The target is an HTH iclR-type domain-containing protein from Acinetobacter.

Target sequence: MNPNQKSVSNQVLAVGRTIGVLKFAVNETKPFQVSDVAKSVNDVNSFTVLRYIKTLIELGYIEKTTCFKYQATSLAKELINVSH

Its site spans helices bearing Val34, Ser35, Phe47, Leu50, Arg51 and Lys54, and a strand-and-loop stretch from Lys64 to Tyr70. A 94-residue minibinder meets it with helices 1 and 4.

Starting binder: NRLIRAVQRMMTSVEDYITGDISVKQLKKDRKRFKRTVKKIPLSRKEKRLIRAIYRLLDEMIDMIEKGTITGMQLLLFHDKRSNIFEKIVELAQ

All structures and binding effects here are computed, not measured. Each round edits the parent, meaning the best design so far.

## Round 1

Q: What do T19M in helix 1 and L76M in helix 4 do?

A: Computed binding goes down, and the parent stays. Binder Met19 lacks threonine's packing on target Leu50 and backbone hydrogen bond to Arg51. Binder Met76 keeps target Val34 but trades Ser35 and Ser46 for Ala38. Flexible methionine may fit less snugly than either branched residue.

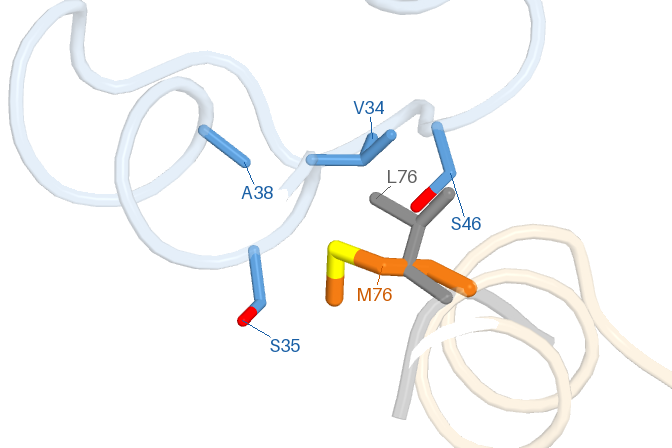
L76M beside target Val34, Ser35, Ala38 and Ser46, with the old side chain gray, the new one orange and target residues blue. The close-ups each come from a single predicted structure, whose polar contacts are dashed; the text goes by what most predictions agree on, which may be fewer bonds.

## Round 2

Q: How do Q8E and M11A in helix 1 fare?

A: They are predicted to diminish binding and are dropped. Both positions still touch target Phe68, though alanine offers the ring less surface. Binder Ser83 also loses its hydrogen bond to the Phe68 backbone.

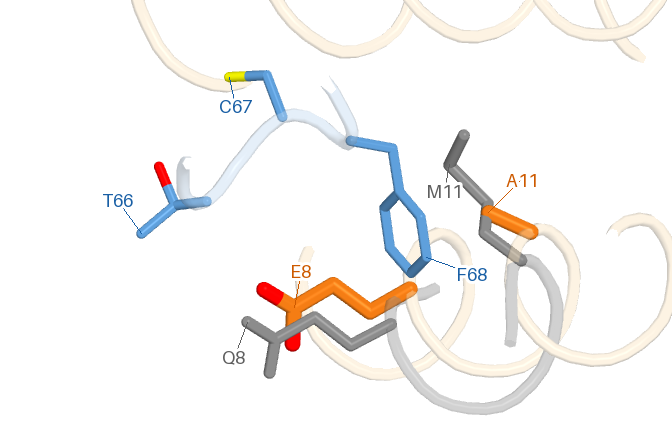
Q8E and M11A near target Thr66, Cys67 and Phe68.

## Round 3

Q: What about I4S and T19Y in helix 1?

A: Computed binding goes down sharply, with no reliable placement of the binder, so the parent stays. Binder Ile4 only grazes target Thr66, whereas Thr19 sits against target Leu50, Arg51 and Lys54, where tyrosine may be too bulky.

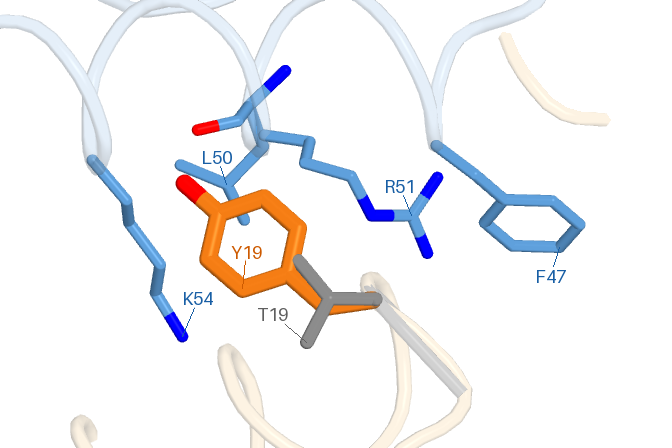
T19Y laid onto the parent's pose, near target Phe47, Leu50, Arg51 and Lys54.

## Round 4

Q: What follows from S83A and A93S in helix 4?

A: Computed binding goes up, and both edits carry forward. Binder Ala83 gives up serine's hydrogen bonds to the target backbone at Cys67 and Phe68, packing on Phe68 and Lys69 instead. Binder His79 gains a hydrogen bond to target Tyr70. A small, helix-favoring methyl group may seat helix 4 better, though the edit at 93, which has no lasting contact, could also contribute.

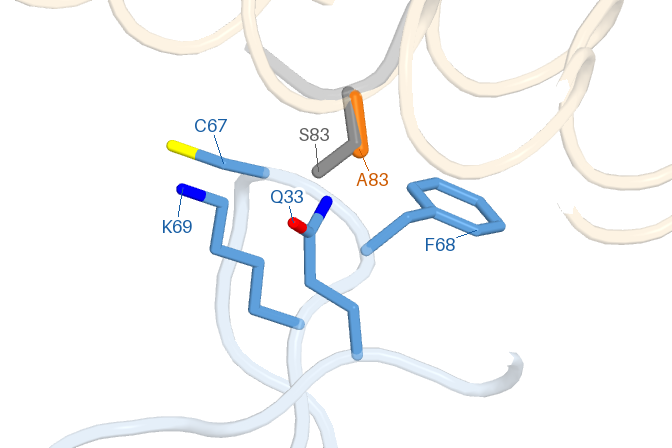
S83A near target Gln33, Cys67, Phe68 and Lys69.

## Round 5

Q: How do M73F, L76F and F86Y in helix 4 fare?

A: They are predicted to diminish binding greatly and are dropped, with no dependable pose emerging. In the parent, binder Met73 touches target Lys39, Leu76 nestles among target Val34, Ser35, Ser46 and Val49, and Phe86 meets target Cys67 and Phe68. Larger side chains may crowd these spots.

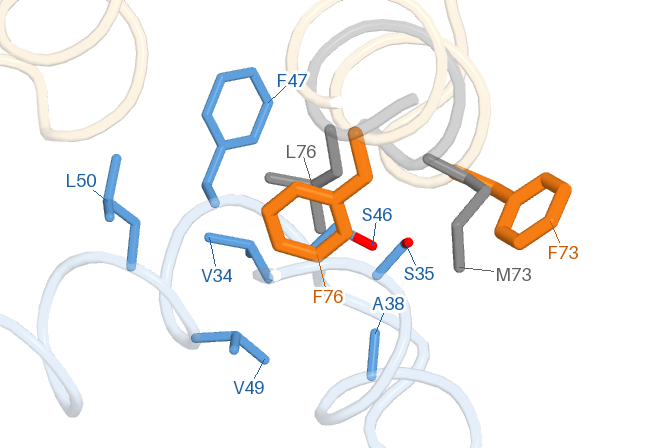
L76F and M73F near target Val34, Ser35, Ala38, Ser46, Phe47 and Leu50.

## Round 6

Q: What do R52K in helix 3 and F86L in helix 4 do?

A: Computed binding goes down steeply and the pose becomes uncertain, so the parent stays. Binder Arg52 has no persistent target contact, while leucine at 86 replaces a ring lying on target Cys67 and Phe68. These contacts do not reveal which edit is responsible.

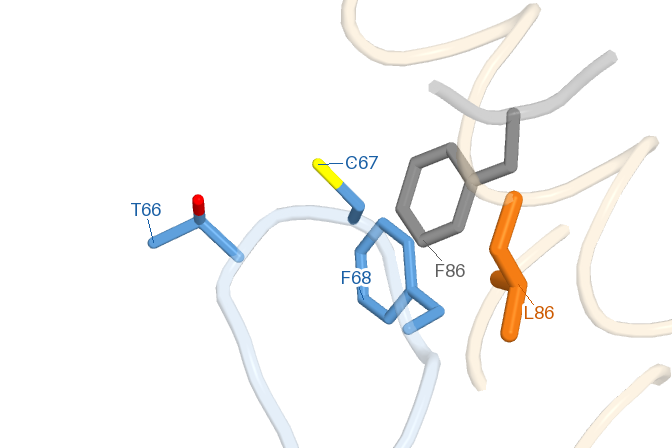
F86L near target Thr66, Cys67 and Phe68.

## Round 7

Q: What about D21L in a loop, with L76K and E87Y in helix 4?

A: Computed binding goes down sharply, no trustworthy pose is found, and the edits are dropped. Binder Asp21 only brushes target Arg51. More likely causes are the charge introduced at 76, facing target Val34 and Val49, and the removal of binder Glu87's salt bridge to target Lys69.

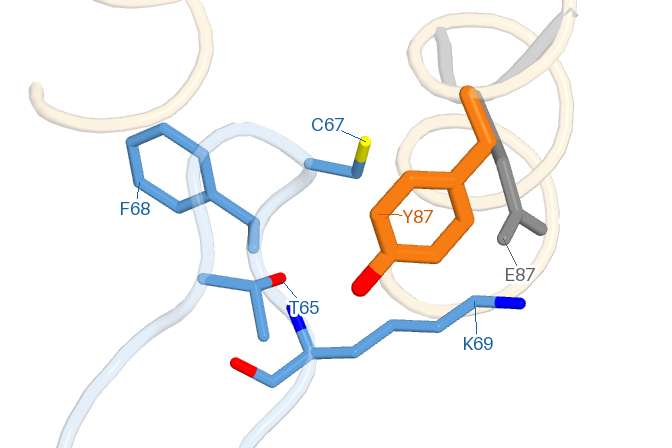
E87Y laid onto the parent's pose, near target Thr65, Cys67, Phe68 and Lys69.

## Round 8

Q: What follows from I18W, D21Q and F86I?

A: The set is predicted to diminish binding greatly, and the parent stays. Binder Trp18 keeps target Leu50, reaches Val34 and hydrogen-bonds to the Phe47 backbone, while binder Gln21 skims target Lys54. However, binder Ile86 loses target Phe68, and binder His79 loses its bond to target Tyr70. The large indole may displace helix 4.

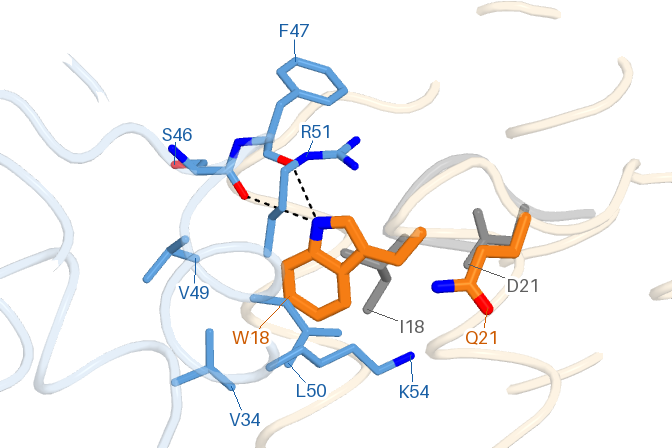
I18W and D21Q near target Val34, Phe47, Leu50, Arg51 and Lys54.

## Round 9

Q: How do N1S, E15Q and R82M fare?

A: They are predicted to boost binding, and all carry forward. In helix 1, binder Gln15 loses glutamate's salt bridge to target Lys64 but still packs on Leu50 and Phe68 and hydrogen-bonds to Tyr70. A neutral group may be easier to bury there. Binder positions 1 and 82 make no regular target contact, but indirect effects remain possible.

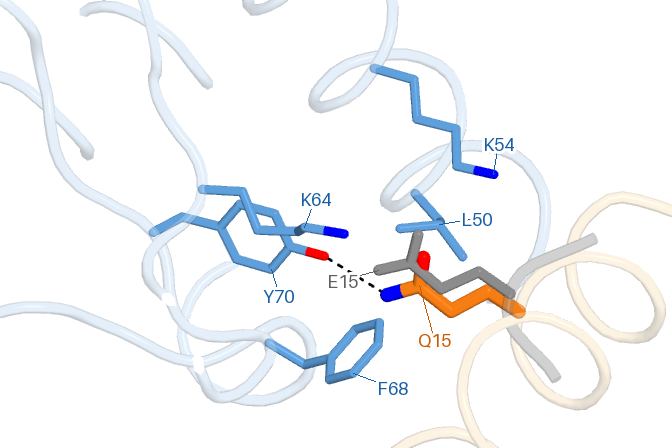
E15Q among target Leu50, Lys54, Lys64, Phe68 and Tyr70.

## Round 10

Q: What do Q15R and E87K do?

A: Computed binding goes down steeply, leaving no credible pose, and the parent stays. Both edits put positive charge near target lysines: binder position 15 lies by Lys54 and Lys64, and 87 loses its pairing with Lys69. Repulsion is a plausible cause.

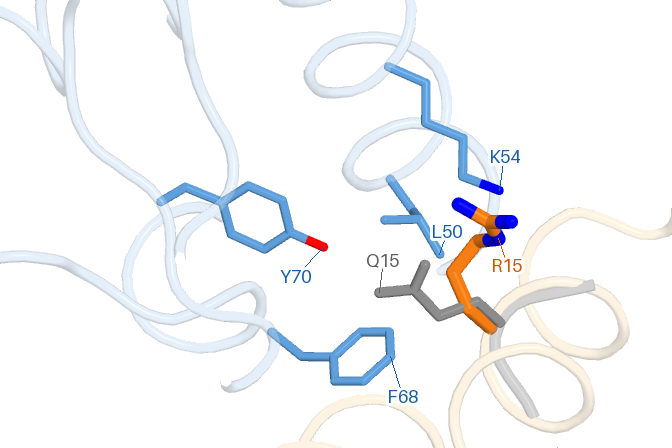
Q15R laid onto the parent's pose, near target Leu50, Lys54, Phe68 and Tyr70.

## Round 11

Q: What about Q15D, M73N and L76V?

A: They are predicted to diminish binding greatly and are dropped. Binder Asp15 forms a salt bridge with target Lys64 but loses Leu50 and Tyr70. Binder Asn73 swaps packing on target Ala38 and Lys39 for hydrogen bonding to Ser46, and binder Val76 trades target Ser35 for Phe47. Binder Thr19 also leaves target Arg51. The new polar contacts apparently cannot offset these losses.

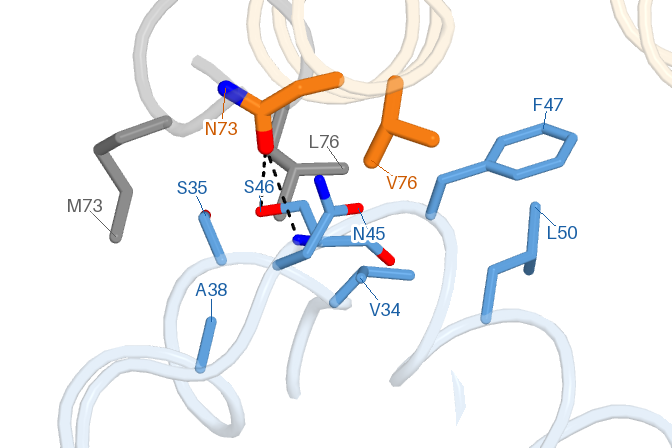
L76V and M73N near target Val34, Ser35, Ala38, Ser46 and Phe47.

## Round 12

Q: What follows from Q15M and L77V?

A: Computed binding goes down sharply, so the parent stays. Binder Met15 still packs on target Leu50 and Phe68 but loses the hydrogen bond to Tyr70, and binder Thr19 again leaves target Arg51. Binder position 77 only grazes target Ser35 either way. Nonpolar packing alone may be insufficient at 15.

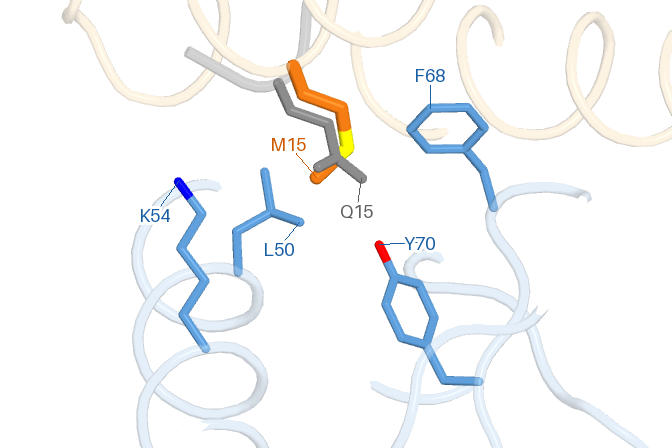
Q15M near target Leu50, Lys54, Phe68 and Tyr70.

## Round 13

Q: How do I18W, D21Y and L76T fare?

A: Computed binding goes down, and the edits are dropped. Binder Trp18 again reaches target Val34 and the Phe47 backbone, but binder Tyr21 finds no lasting partner. Binder Thr76, shorter and more polar than leucine, loses its packing on target Ser46, perhaps leaving that spot underfilled.

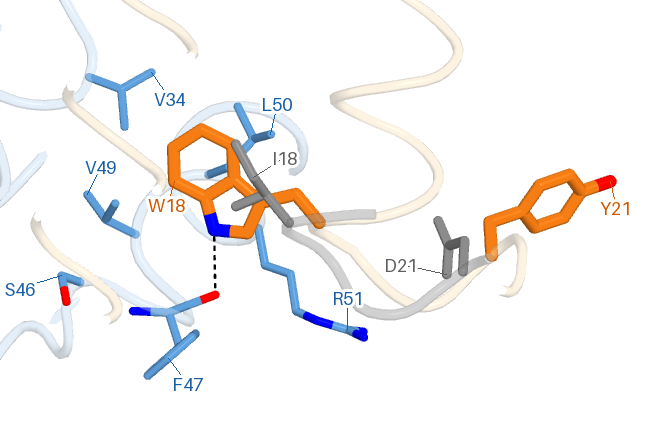
I18W and D21Y near target Val34, Ser46, Phe47, Leu50 and Arg51.

## Round 14

Q: What do L77Y, N84Y and E87G in helix 4 do?

A: They are predicted to diminish binding greatly, and the parent stays. Binder Tyr84 loses asparagine's hydrogen bonds to target Gln33 and Lys69, binder Gly87 loses the Lys69 salt bridge, and binder Tyr77 makes no consistent contact. Losing these polar anchors probably matters, and glycine may also loosen the helix.

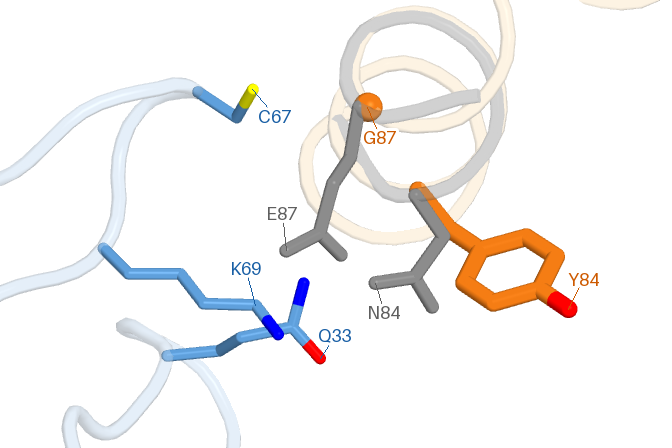
E87G and N84Y near target Gln33, Cys67 and Lys69.

## Round 15

Q: What about Q15Y and F86L?

A: Computed binding goes up, and both edits carry forward. Binder Tyr15 replaces the hydrogen bond to target Tyr70 with packing across Leu50, Lys54, Lys64, Phe68 and Tyr70. Its broad ring may cover this surface better than methionine can. Binder Leu86 retains target Cys67 and Phe68, so round 6 does not rule out leucine here. Binder Asp21 gains a salt bridge to target Lys54, and binder Gln8 a hydrogen bond to the target's Thr66 backbone.

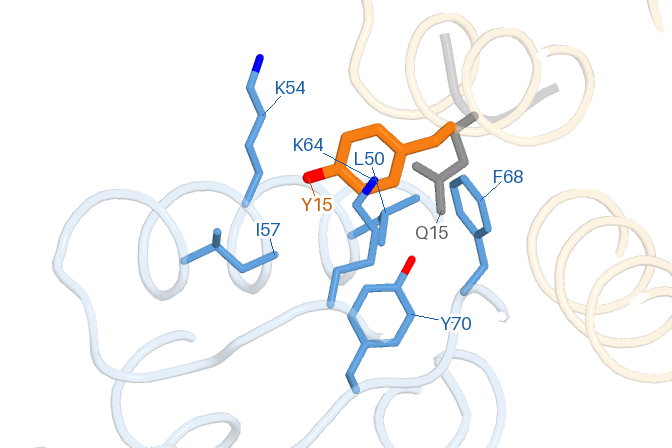
Q15Y among target Leu50, Lys54, Ile57, Lys64, Phe68 and Tyr70.

## Round 16

Q: What follows from I18W, L75A and L77F?

A: Computed binding goes down steeply, and the parent stays. Binder Trp18 adds packing on target Phe47, while binder Ala75 and Phe77 lose their predecessors' faint contacts. Binder Tyr15 gains hydrogen bonds to the target backbone at Leu50 and Lys54 but leaves Lys64 and Phe68, suggesting that helix 1 shifts.

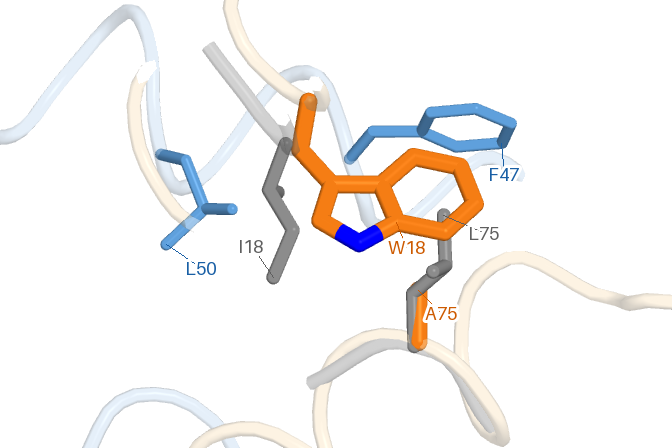
I18W and L75A near target Phe47 and Leu50.

## What the predictions favor

The best design comes from round 15 and carries N1S, E15Y, R82M, S83A, F86L and A93S. Its predicted binding is far better than the starting design's, and its interface is modelled with confidence.

Final binder: SRLIRAVQRMMTSVYDYITGDISVKQLKKDRKRFKRTVKKIPLSRKEKRLIRAIYRLLDEMIDMIEKGTITGMQLLLFHDKMANILEKIVELSQ

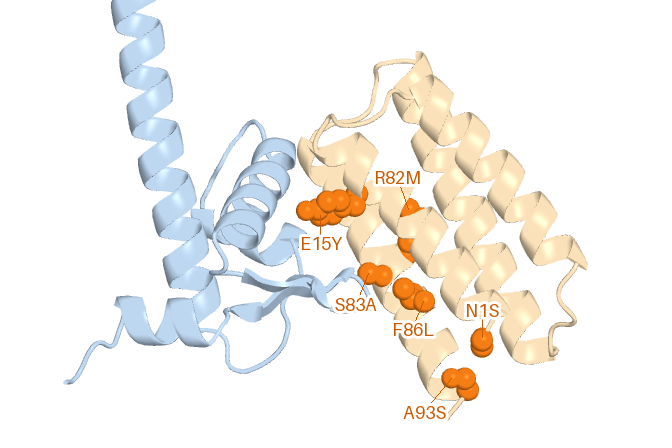
The final complex, with the target pale blue, the binder pale orange and side chains that differ from the start as orange spheres.

Edits always come in groups, so preferences at single positions are inferences. On binder helix 1, the predictions favor a broad, neutral ring at 15, spanning target Leu50, Phe68, Tyr70 and the neighboring lysines. Binder Met11 covers target Phe68, while compact Ile18 and Thr19 rest on target Leu50.

On binder helix 4, they favor leucine at 76 against target Val34 and Ser35, small alanine at 83, and leucine or phenylalanine at 86 against target Cys67 and Phe68. Polar anchors complete the interface: binder His79 with target Tyr70, Asp80 with target Gln33 and Ser35, Asn84 with target Gln33 and Lys69, and Glu87 with target Lys69. In the loop, binder Asp21 pairs with target Lys54.

The predictions argue against positive charge facing the target's lysines, tryptophan at binder position 18, larger residues at 19, and replacing binder Leu76, Asn84 or Glu87.